Student: What surface does this nanobody cover on its target, Mediator subunit 31 from Ostreococcus?

Tutor: A mostly helical patch of aromatic and leucine side chains, with charged residues around it. The structures and every effect on binding we discuss come from computation, not from experiment.

Student: The target sequence is: MPTDAPTPPTDAERFELELEFVQALANPAYAHFLAVEGFLDDDRLIQFIHHLQYFERPEYARYVLYPHALAFRRALTSRRFRRAMANPRFARRCAETQRATWARGPGRGARDVDA

The starting binder is: QVQLQESGGGLVQAGGSLRLSCAASGTTSNFISAGWYRQAPGKEREFVAAILGRIFTLYADSVKGRFTISRDNAKNTVYLQMNSLKPEDTAVYYCAVIGLDRDGGYLRLYWGQGTQVTVSS

Here is the predicted structure of the unmutated complex.
Amino acid sequence: MPTDAPTPPTDAERFELELEFVQALANPAYAHFLAVEGFLDDDRLIQFIHHLQYFERPEYARYVLYPHALAFRRALTSRRFRRAMANPRFARRCAETQRATWARGPGRGARDVDA
Amino acid sequence: QVQLQESGGGLVQAGGSLRLSCAASGTTSNFISAGWYRQAPGKEREFVAAILGRIFTLYADSVKGRFTISRDNAKNTVYLQMNSLKPEDTAVYYCAVIGLDRDGGYLRLYWGQGTQVTVSS
């Protein structure tokens, strides 16, 4: 039954919001903020991150603009990775890889402030 | 540069309701996440509510069930609906947002100036 997993108009709006969020999670500065503020210790958010694994299925992965987002979401399911994200040096290393990707995007000379 | 303007505070009797608004200007991008914090006189600023992305909401235990955070991306505005207000909710309420700056590509945390909420018994 692959055709229409989130397909009522209300579900379509929810799909778009979840797609936006899974891609936002791939921003290391944002993930660092979530870690420092304790959000990555909240089981409700962790369960939601697990829910977003459906984007790894081919029928949904095709909508993900940043392929590294799926790998980053998967990494966030690891407690060790979430603890590491609270470390600003670790988050900065992630962000340096991300800056190379963003430099090819619409922003010119973009940089993360602390990540 | 992003500028935040809170509104909707005021004086209300216990049990009453208020709706706070926080309008963001100076950016063409939607903010990634938004939140509300509050500070009573002589106390540290404390977390009230957050909306992560446009879909995932979190609340401090002291306000869960009474407060609702939401956002309207077309207006670049975040809201806090506060019901069943108690005197201990009295504080200055600050909006905070995380978004890309105008030059794009890096995250900034922005704070509003605050709006006073006073709940009388």
């Amino acid at each position: 039954m692959p055709t229409d997993a989130p397909t009522p108009p209300t579900d379509a709006e929810r799909f778009e919001l979840e797609l936006e969020f899974v891609q936002a999670l791939a921003n290391p500065a944002y993930a660092h903020f979530l870690a420092v503020e304790g959000f990555l210790d909240d089981d409700r958010l962790i369960q939601f991150i697990h829910h977003l694994q459906y984007f790894e299925r081919p029928e949904y992965a095709r909508y993900v603009l940043y392929p590294h987002a799926l790998a980053f979401r998967r990494a966030l399911t690891s407690r060790r990775f979430r603890r590491a994200m609270a470390n600003p040096r670790f988050a900065r290393r992630c962000a340096e890889t991300q800056r190379a990707t963003w430099a090819r995007g619409p922003g010119r000379g973009a940089r993360d402030v602390d990540a | 540069q992003v500028q935040l303007q809170e509104s909707g505070g005021g004086l209300v009797q216990a049990g009453g309701s208020l709706r706070l608004s926080c309008a963001a200007s100076g950016t063409t991008s939607n903010f990634i996440s938004a939140g509300w914090y509050r500070q009573a006189p002589g106390k540290e600023r404390e977390f009230v509510a957050a909306i992560l992305g446009r879909i995932f909401t979190l609340y401090a235990d002291s306000v869960k069930g009474r407060f609702t955070i939401s956002r309207d991306n077309a207006k670049n505005t975040v809201y806090l609906q506060m019901n069943s207000l108690k005197p201990e909710d009295t504080a200055v309420y600050y909006c905070a947002v995380i978004g890309l700056d105008r030059d794009g590509g890096y995250l900034r945390l922005y704070w509003g100036q605050g709006t006073q909420v006073t709940v009388s018994s």

Numbering each chain sequentially, what touches what?

Tutor: In the binder's CDR2, L52, I55, F56 and L58 cover a hydrophobic stretch including the target's F21, L34, F39, L45 and F48, while R54 forms a salt bridge with target E20. CDR1 meets target Y30, and CDR3 reaches target A29, Y30 and F33. Each step is compared with the parent sequence, the best design up to that point.

Student: Is the variant with G53R and Y106D a poorer binder than the parent sequence?

Tutor: Yes, it is predicted to be poorer. Binder G53 only grazes the target's F21 and Y30, and Y106 has no lasting contact. The variant cannot be placed with confidence. Arginine may be too bulky for the glycine's spot, but either swap could be responsible.

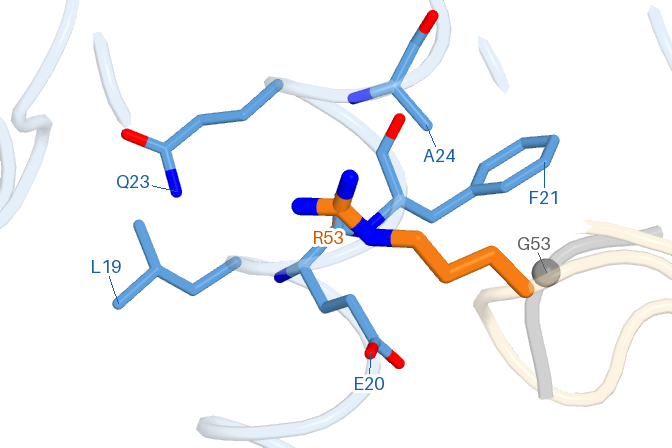
G53R overlaid on the parent's pose near target E20, F21 and A24, with the old side chain gray, the new one orange and target residues blue. Throughout, dashed lines are the polar contacts of just the one model drawn; the discussion ignores those that don't recur across predictions.

Student: How do L52V and G104I affect affinity?

Tutor: Predicted affinity decreases. Binder L52 rests against the target's F21, L34 and L45, while G104 makes no stable contact. No reliable pose emerges. A shorter valine might fail to reach all three partners, though isoleucine could also disturb CDR3.

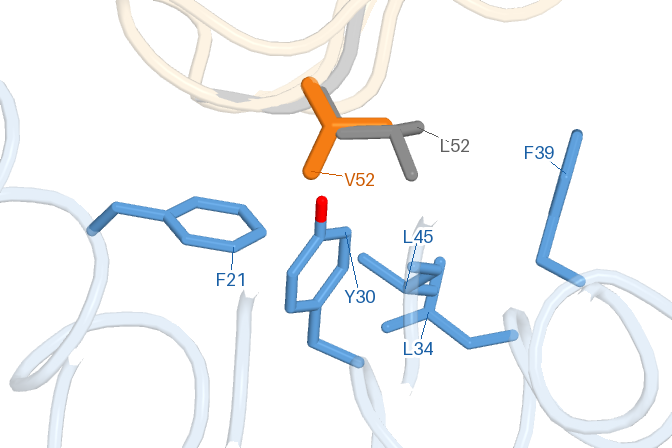
L52V overlaid on the parent's pose among target F21, L34 and L45.

Student: Is binding enhanced by S33R with L100F?

Tutor: No, predicted binding is diminished. Binder S33 hydrogen-bonds to target Y30, and L100 has no regular partner. The variant's placement is uncertain, but a long arginine would probably struggle to reproduce serine's short-range bond. Phenylalanine's share is unknown.

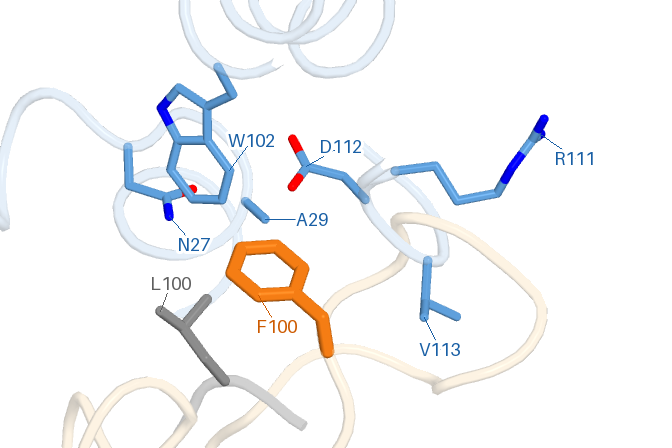
L100F overlaid on the parent's pose near target N27, A29 and W102.

Student: What would you anticipate from I98L and G105D?

Tutor: An improvement in predicted binding, so both are carried forward. Binder I98 touches only target F33, whereas leucine lies against both Y30 and F33. Binder L52 also gains target F39, and position 105 has no steady contact either way. Leucine's different branching may suit the two rings, though its effect is not isolated.

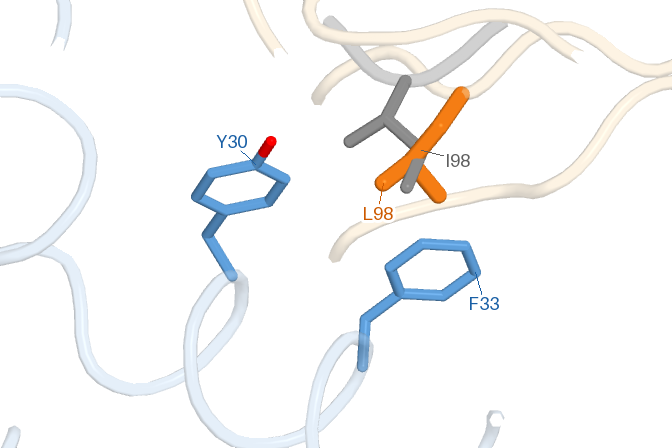
I98L beside target Y30 and F33.

Student: What's the verdict on L100Q?

Tutor: Favorable: stronger predicted binding, and it joins the parent sequence. Binder L100 just brushes target N27, and glutamine has no persistent contact, so contacts do not explain the gain. A polar side chain may simply suit an exposed loop position.

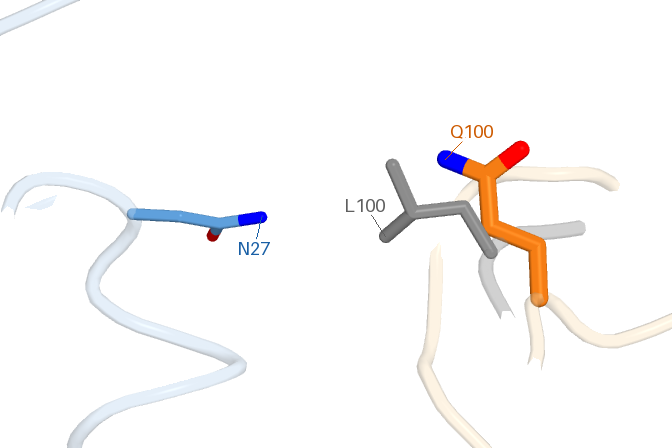
L100Q near target N27.

Student: Can L58N with L107W be regarded as beneficial?

Tutor: No, the pair is predicted to be highly detrimental. Binder L58 sits against the target's F39, D42 and R44, and L107 against its A29 and Y30. No trustworthy pose remains. Asparagine gives up hydrophobic surface and tryptophan adds bulk, so either could upset the fit.

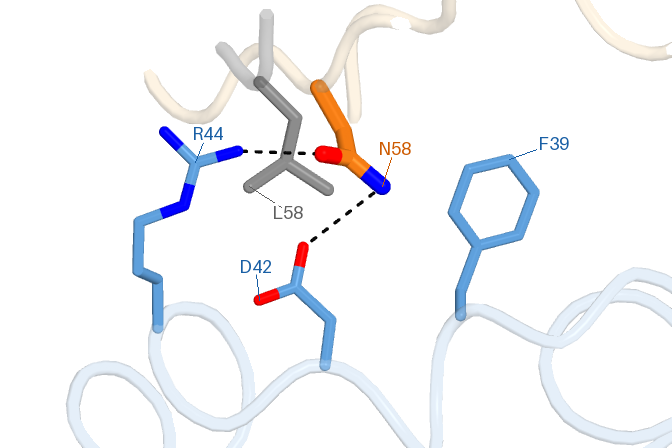
L58N beside target F39, D42 and R44.

Student: Does S29F make a poorer binder?

Tutor: No, a roughly equivalent one in the prediction, and the parent sequence stays. Neither serine nor phenylalanine at binder position 29 holds a contact with the target, so the ring apparently has nothing to cover.

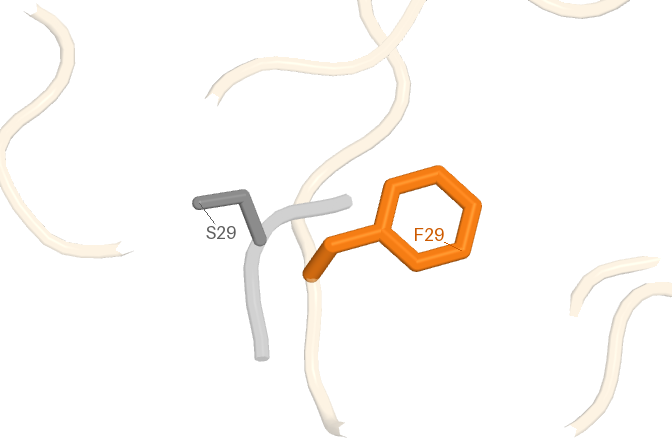
S29F, with no target residue close enough to draw.

Student: Evaluate the effect of G53N on affinity.

Tutor: Predicted affinity decreases sharply. Binder G53 skims the target's F21 and Y30. Asparagine presses on F21, but binder I55 loses target R14. This single swap suggests the loop needs glycine's small size or its freedom to adopt unusual backbone angles.

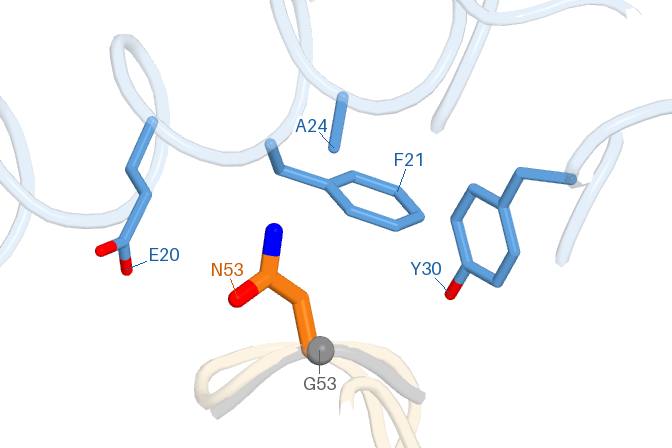
G53N among target E20, F21, A24 and Y30.

Student: Do L52Y and L58E enhance binding?

Tutor: No, predicted binding is greatly diminished. Binder L52 nestles among the target's F21, L34, F39 and L45, and L58 meets F39, D42 and R44. The new pose is unreliable. Tyrosine could overfill the first site, and glutamate would bring negative charge near target D42, but these are guesses.

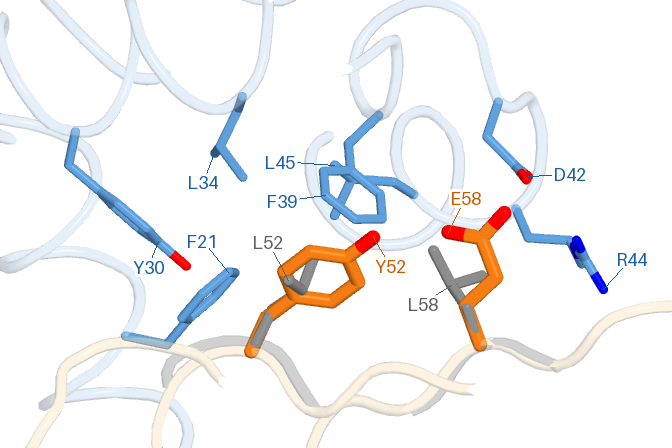
L52Y and L58E overlaid on the parent's pose near target F21, L34, F39, D42 and R44.

Student: What do you expect from L98R with Y106T?

Tutor: A steep decline in predicted binding. Binder L98 covers the target's Y30 and F33, while Y106 has no consistent partner. The variant finds no convincing pose. Putting a charge in place of that hydrophobic contact is a plausible cause, although Y106 might help shape the loop.

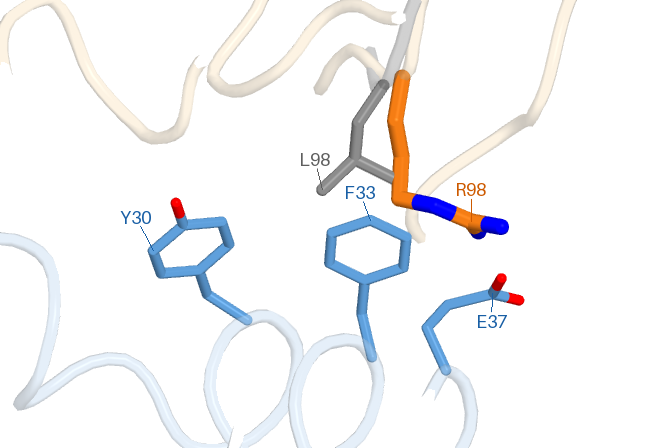
L98R near target Y30, F33 and E37.

Student: And the verdict on F56L with L58F?

Tutor: Unfavorable: much weaker predicted binding. At binder position 56, leucine keeps the target's L45 and F48 but loses R44. At 58, phenylalanine adds target L45 to F39, D42 and R44. The backbone hydrogen bond to target R44 moves from binder Y59 to T57, and binder K64 is no longer near that like charge. The ring may be shifting this strand, but the swaps cannot be separated.

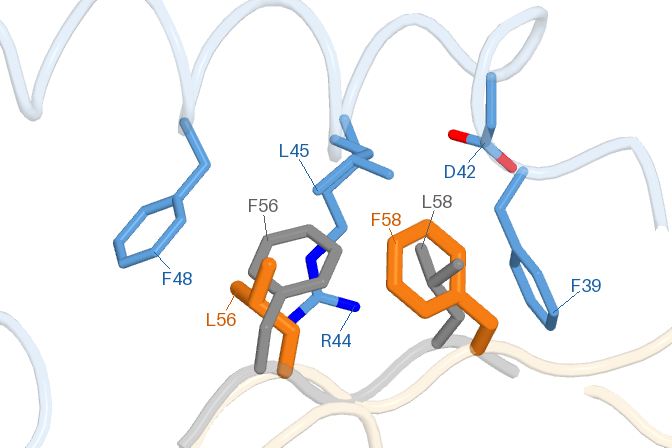
L58F and F56L against target F39, D42, R44, L45 and F48.

Student: Are G53V and L58Q beneficial together?

Tutor: No, they are strongly detrimental in the model. Binder V53 contacts the target's E20, F21, A24 and Y30, far more than glycine does. Binder Q58 keeps target F39 and D42 and hydrogen-bonds to D42, but loses R44, as does the backbone of binder Y59. The added contacts may reflect crowding rather than a good fit.

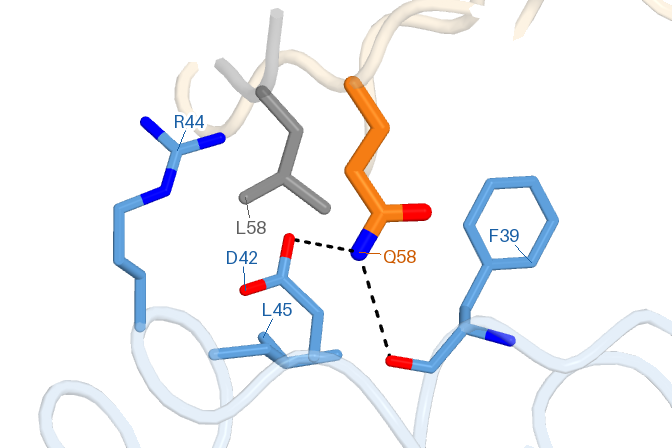
L58Q beside target F39, D42, R44 and L45.

Student: Is the R54T variant a poorer binder?

Tutor: Yes, far poorer by prediction. Binder R54 lies along target L17 and forms the salt bridge with E20. Threonine hardly reaches either, and binder L58 loses target D42. Arginine's length and positive charge both seem to matter.

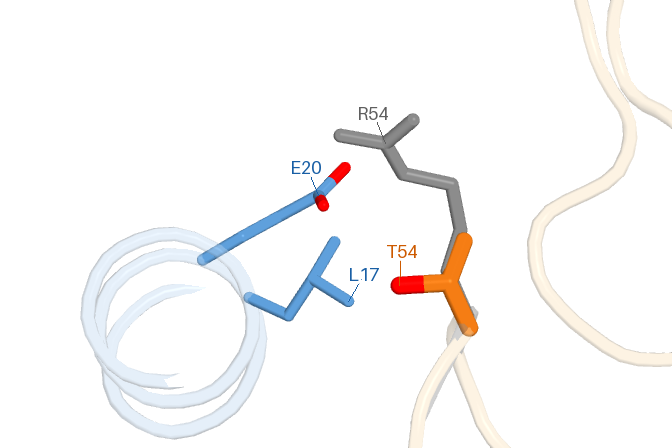
R54T near target L17 and E20.

Student: What do G99V and D105N do to affinity?

Tutor: Predicted affinity increases, and both enter the parent sequence. Binder position 99 has no steady contact before or after, and position 105 goes from none to a faint touch on target R99. That explains little. Valine might stiffen CDR3, or removing the charge might help.

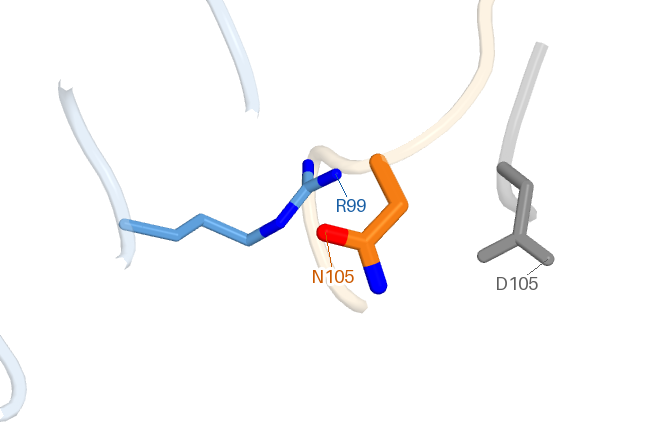
D105N near target R99.

Student: Is binding enhanced by G104S?

Tutor: No, it is predicted to be diminished. Binder G104 lightly touches target N27. Serine does not, and binder L58 loses target D42. Since the earlier isoleucine variant also falls behind, the loop may need glycine's flexibility here.

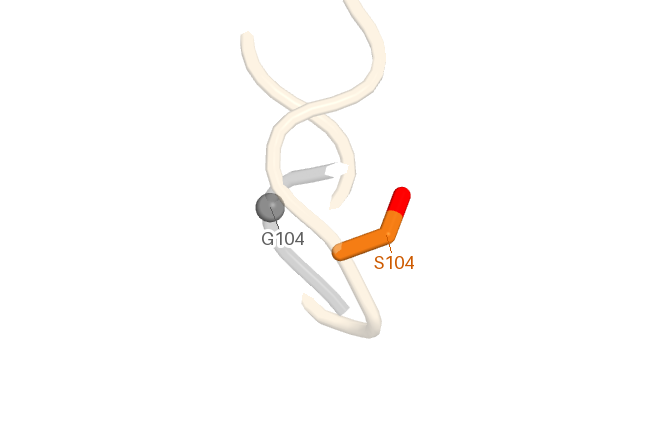
G104S, with no target residue near enough to show.

Student: What would you anticipate from L109N?

Tutor: Essentially no change in predicted binding, and the swap is not kept. Binder L109 leans on target F33, which asparagine scarcely meets. That contact appears dispensable, perhaps because binder L98 also covers the ring.

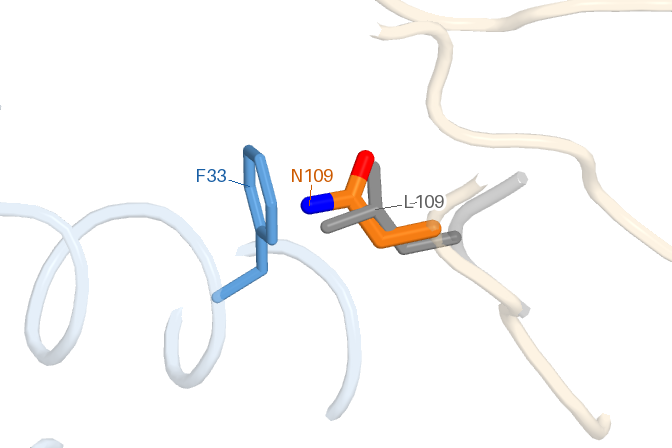
L109N beside target F33.

Student: What's the verdict on A50G with G53L?

Tutor: Unfavorable: predicted binding is much weaker. Binder position 50 loses target F39 along with its methyl group, while L53 goes beyond glycine's light touch to press on the target's E20, F21 and A24. Binder Y37 gains a hydrogen bond to target E37, but binder L58 loses target R44. A gap at 50 and crowding at 53 could both contribute.

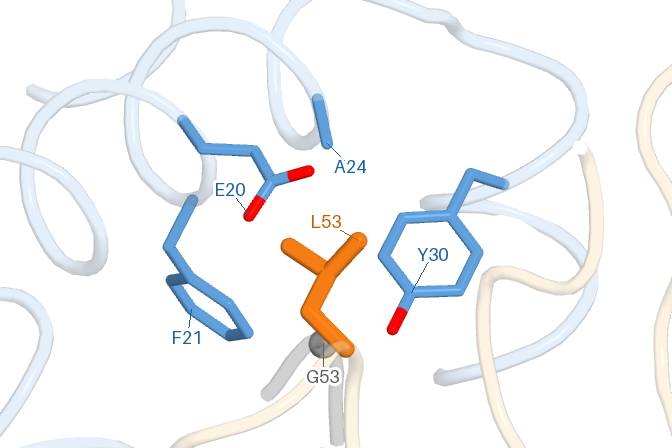
G53L among target E20, F21, A24 and Y30.

Student: Can A50T with F56V be called beneficial?

Tutor: No, the pair is predicted to be inconsequential, so the parent sequence stands. Binder T50 retains target F39, and V56 keeps F48 while trading R44 and L45 for F21. Binder I32 gains target A24, binder I55 gains target E18, and binder Y37 hydrogen-bonds to target E37, while binder L109 loses target F33. Gains and losses may balance, so a ring at 56 looks optional, at least alongside T50.

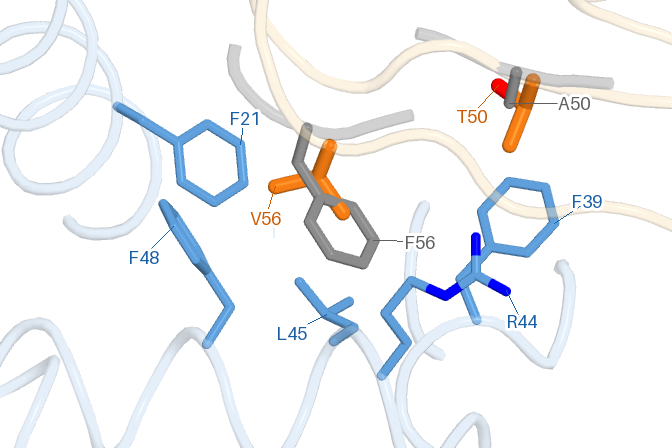
F56V and A50T near target F21, F39, R44, L45 and F48.

Student: Do G53Y and R54M make a poorer binder?

Tutor: Yes, a much poorer one in the prediction. Binder Y53 contacts the target's F21, A24 and Y30, where glycine barely registers. Binder M54 keeps target L17 but cannot form the salt bridge with E20. Binder Y37 bonds to target E37 and binder I55 gains target E18, while binder L58 loses target R44. The result fits the single swaps at 53 and 54, each costly alone.

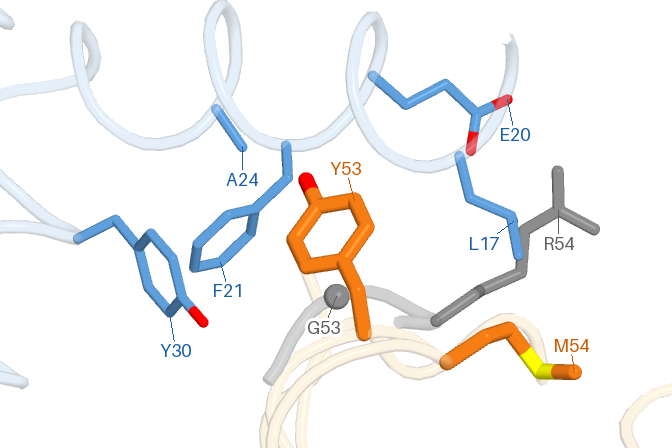
G53Y and R54M near target L17, E20, F21, A24 and Y30.

Student: Which design is best overall?

Tutor: The one carrying I98L, G99V, L100Q and G105N, the last by way of aspartate, all in CDR3. It is predicted to bind far better than the start, with a confidently modelled interface.

Its sequence is: QVQLQESGGGLVQAGGSLRLSCAASGTTSNFISAGWYRQAPGKEREFVAAILGRIFTLYADSVKGRFTISRDNAKNTVYLQMNSLKPEDTAVYYCAVLVQDRDGNYLRLYWGQGTQVTVSS

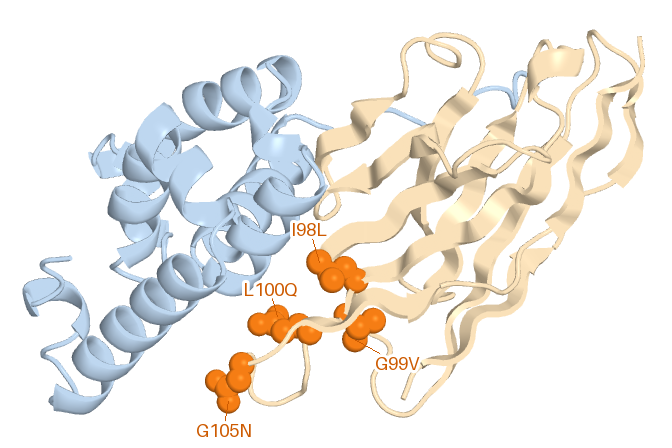
The whole final complex, with the target pale blue, the binder pale orange and side chains that differ from the start as orange spheres.

Student: So what does this target want from a binder?

Tutor: The predictions favor a hydrophobic CDR2 face, with L52, I55, F56 and L58 covering the target's F21, L34, F39, L45 and F48, and binder F47 and A50 also meeting F39. They favor glycine at binder position 53, and arginine at 54 to reach target E20. Around the target's Y30 and F33, they favor binder I32, a small hydrogen-bonding S33, and leucines at 98 and 107. In the rest of CDR3, they favor Q100, G104 and the pair V99 and N105, for reasons the contacts leave open.

They argue against adding a side chain at binder position 53, even one that makes more contacts, and against losing the salt bridge. Every variant that replaces L52 or L58 also fares worse, though always with a second swap. Binder positions 29 and 109, and 50 and 56 together, tolerate the swaps tried without any predicted gain.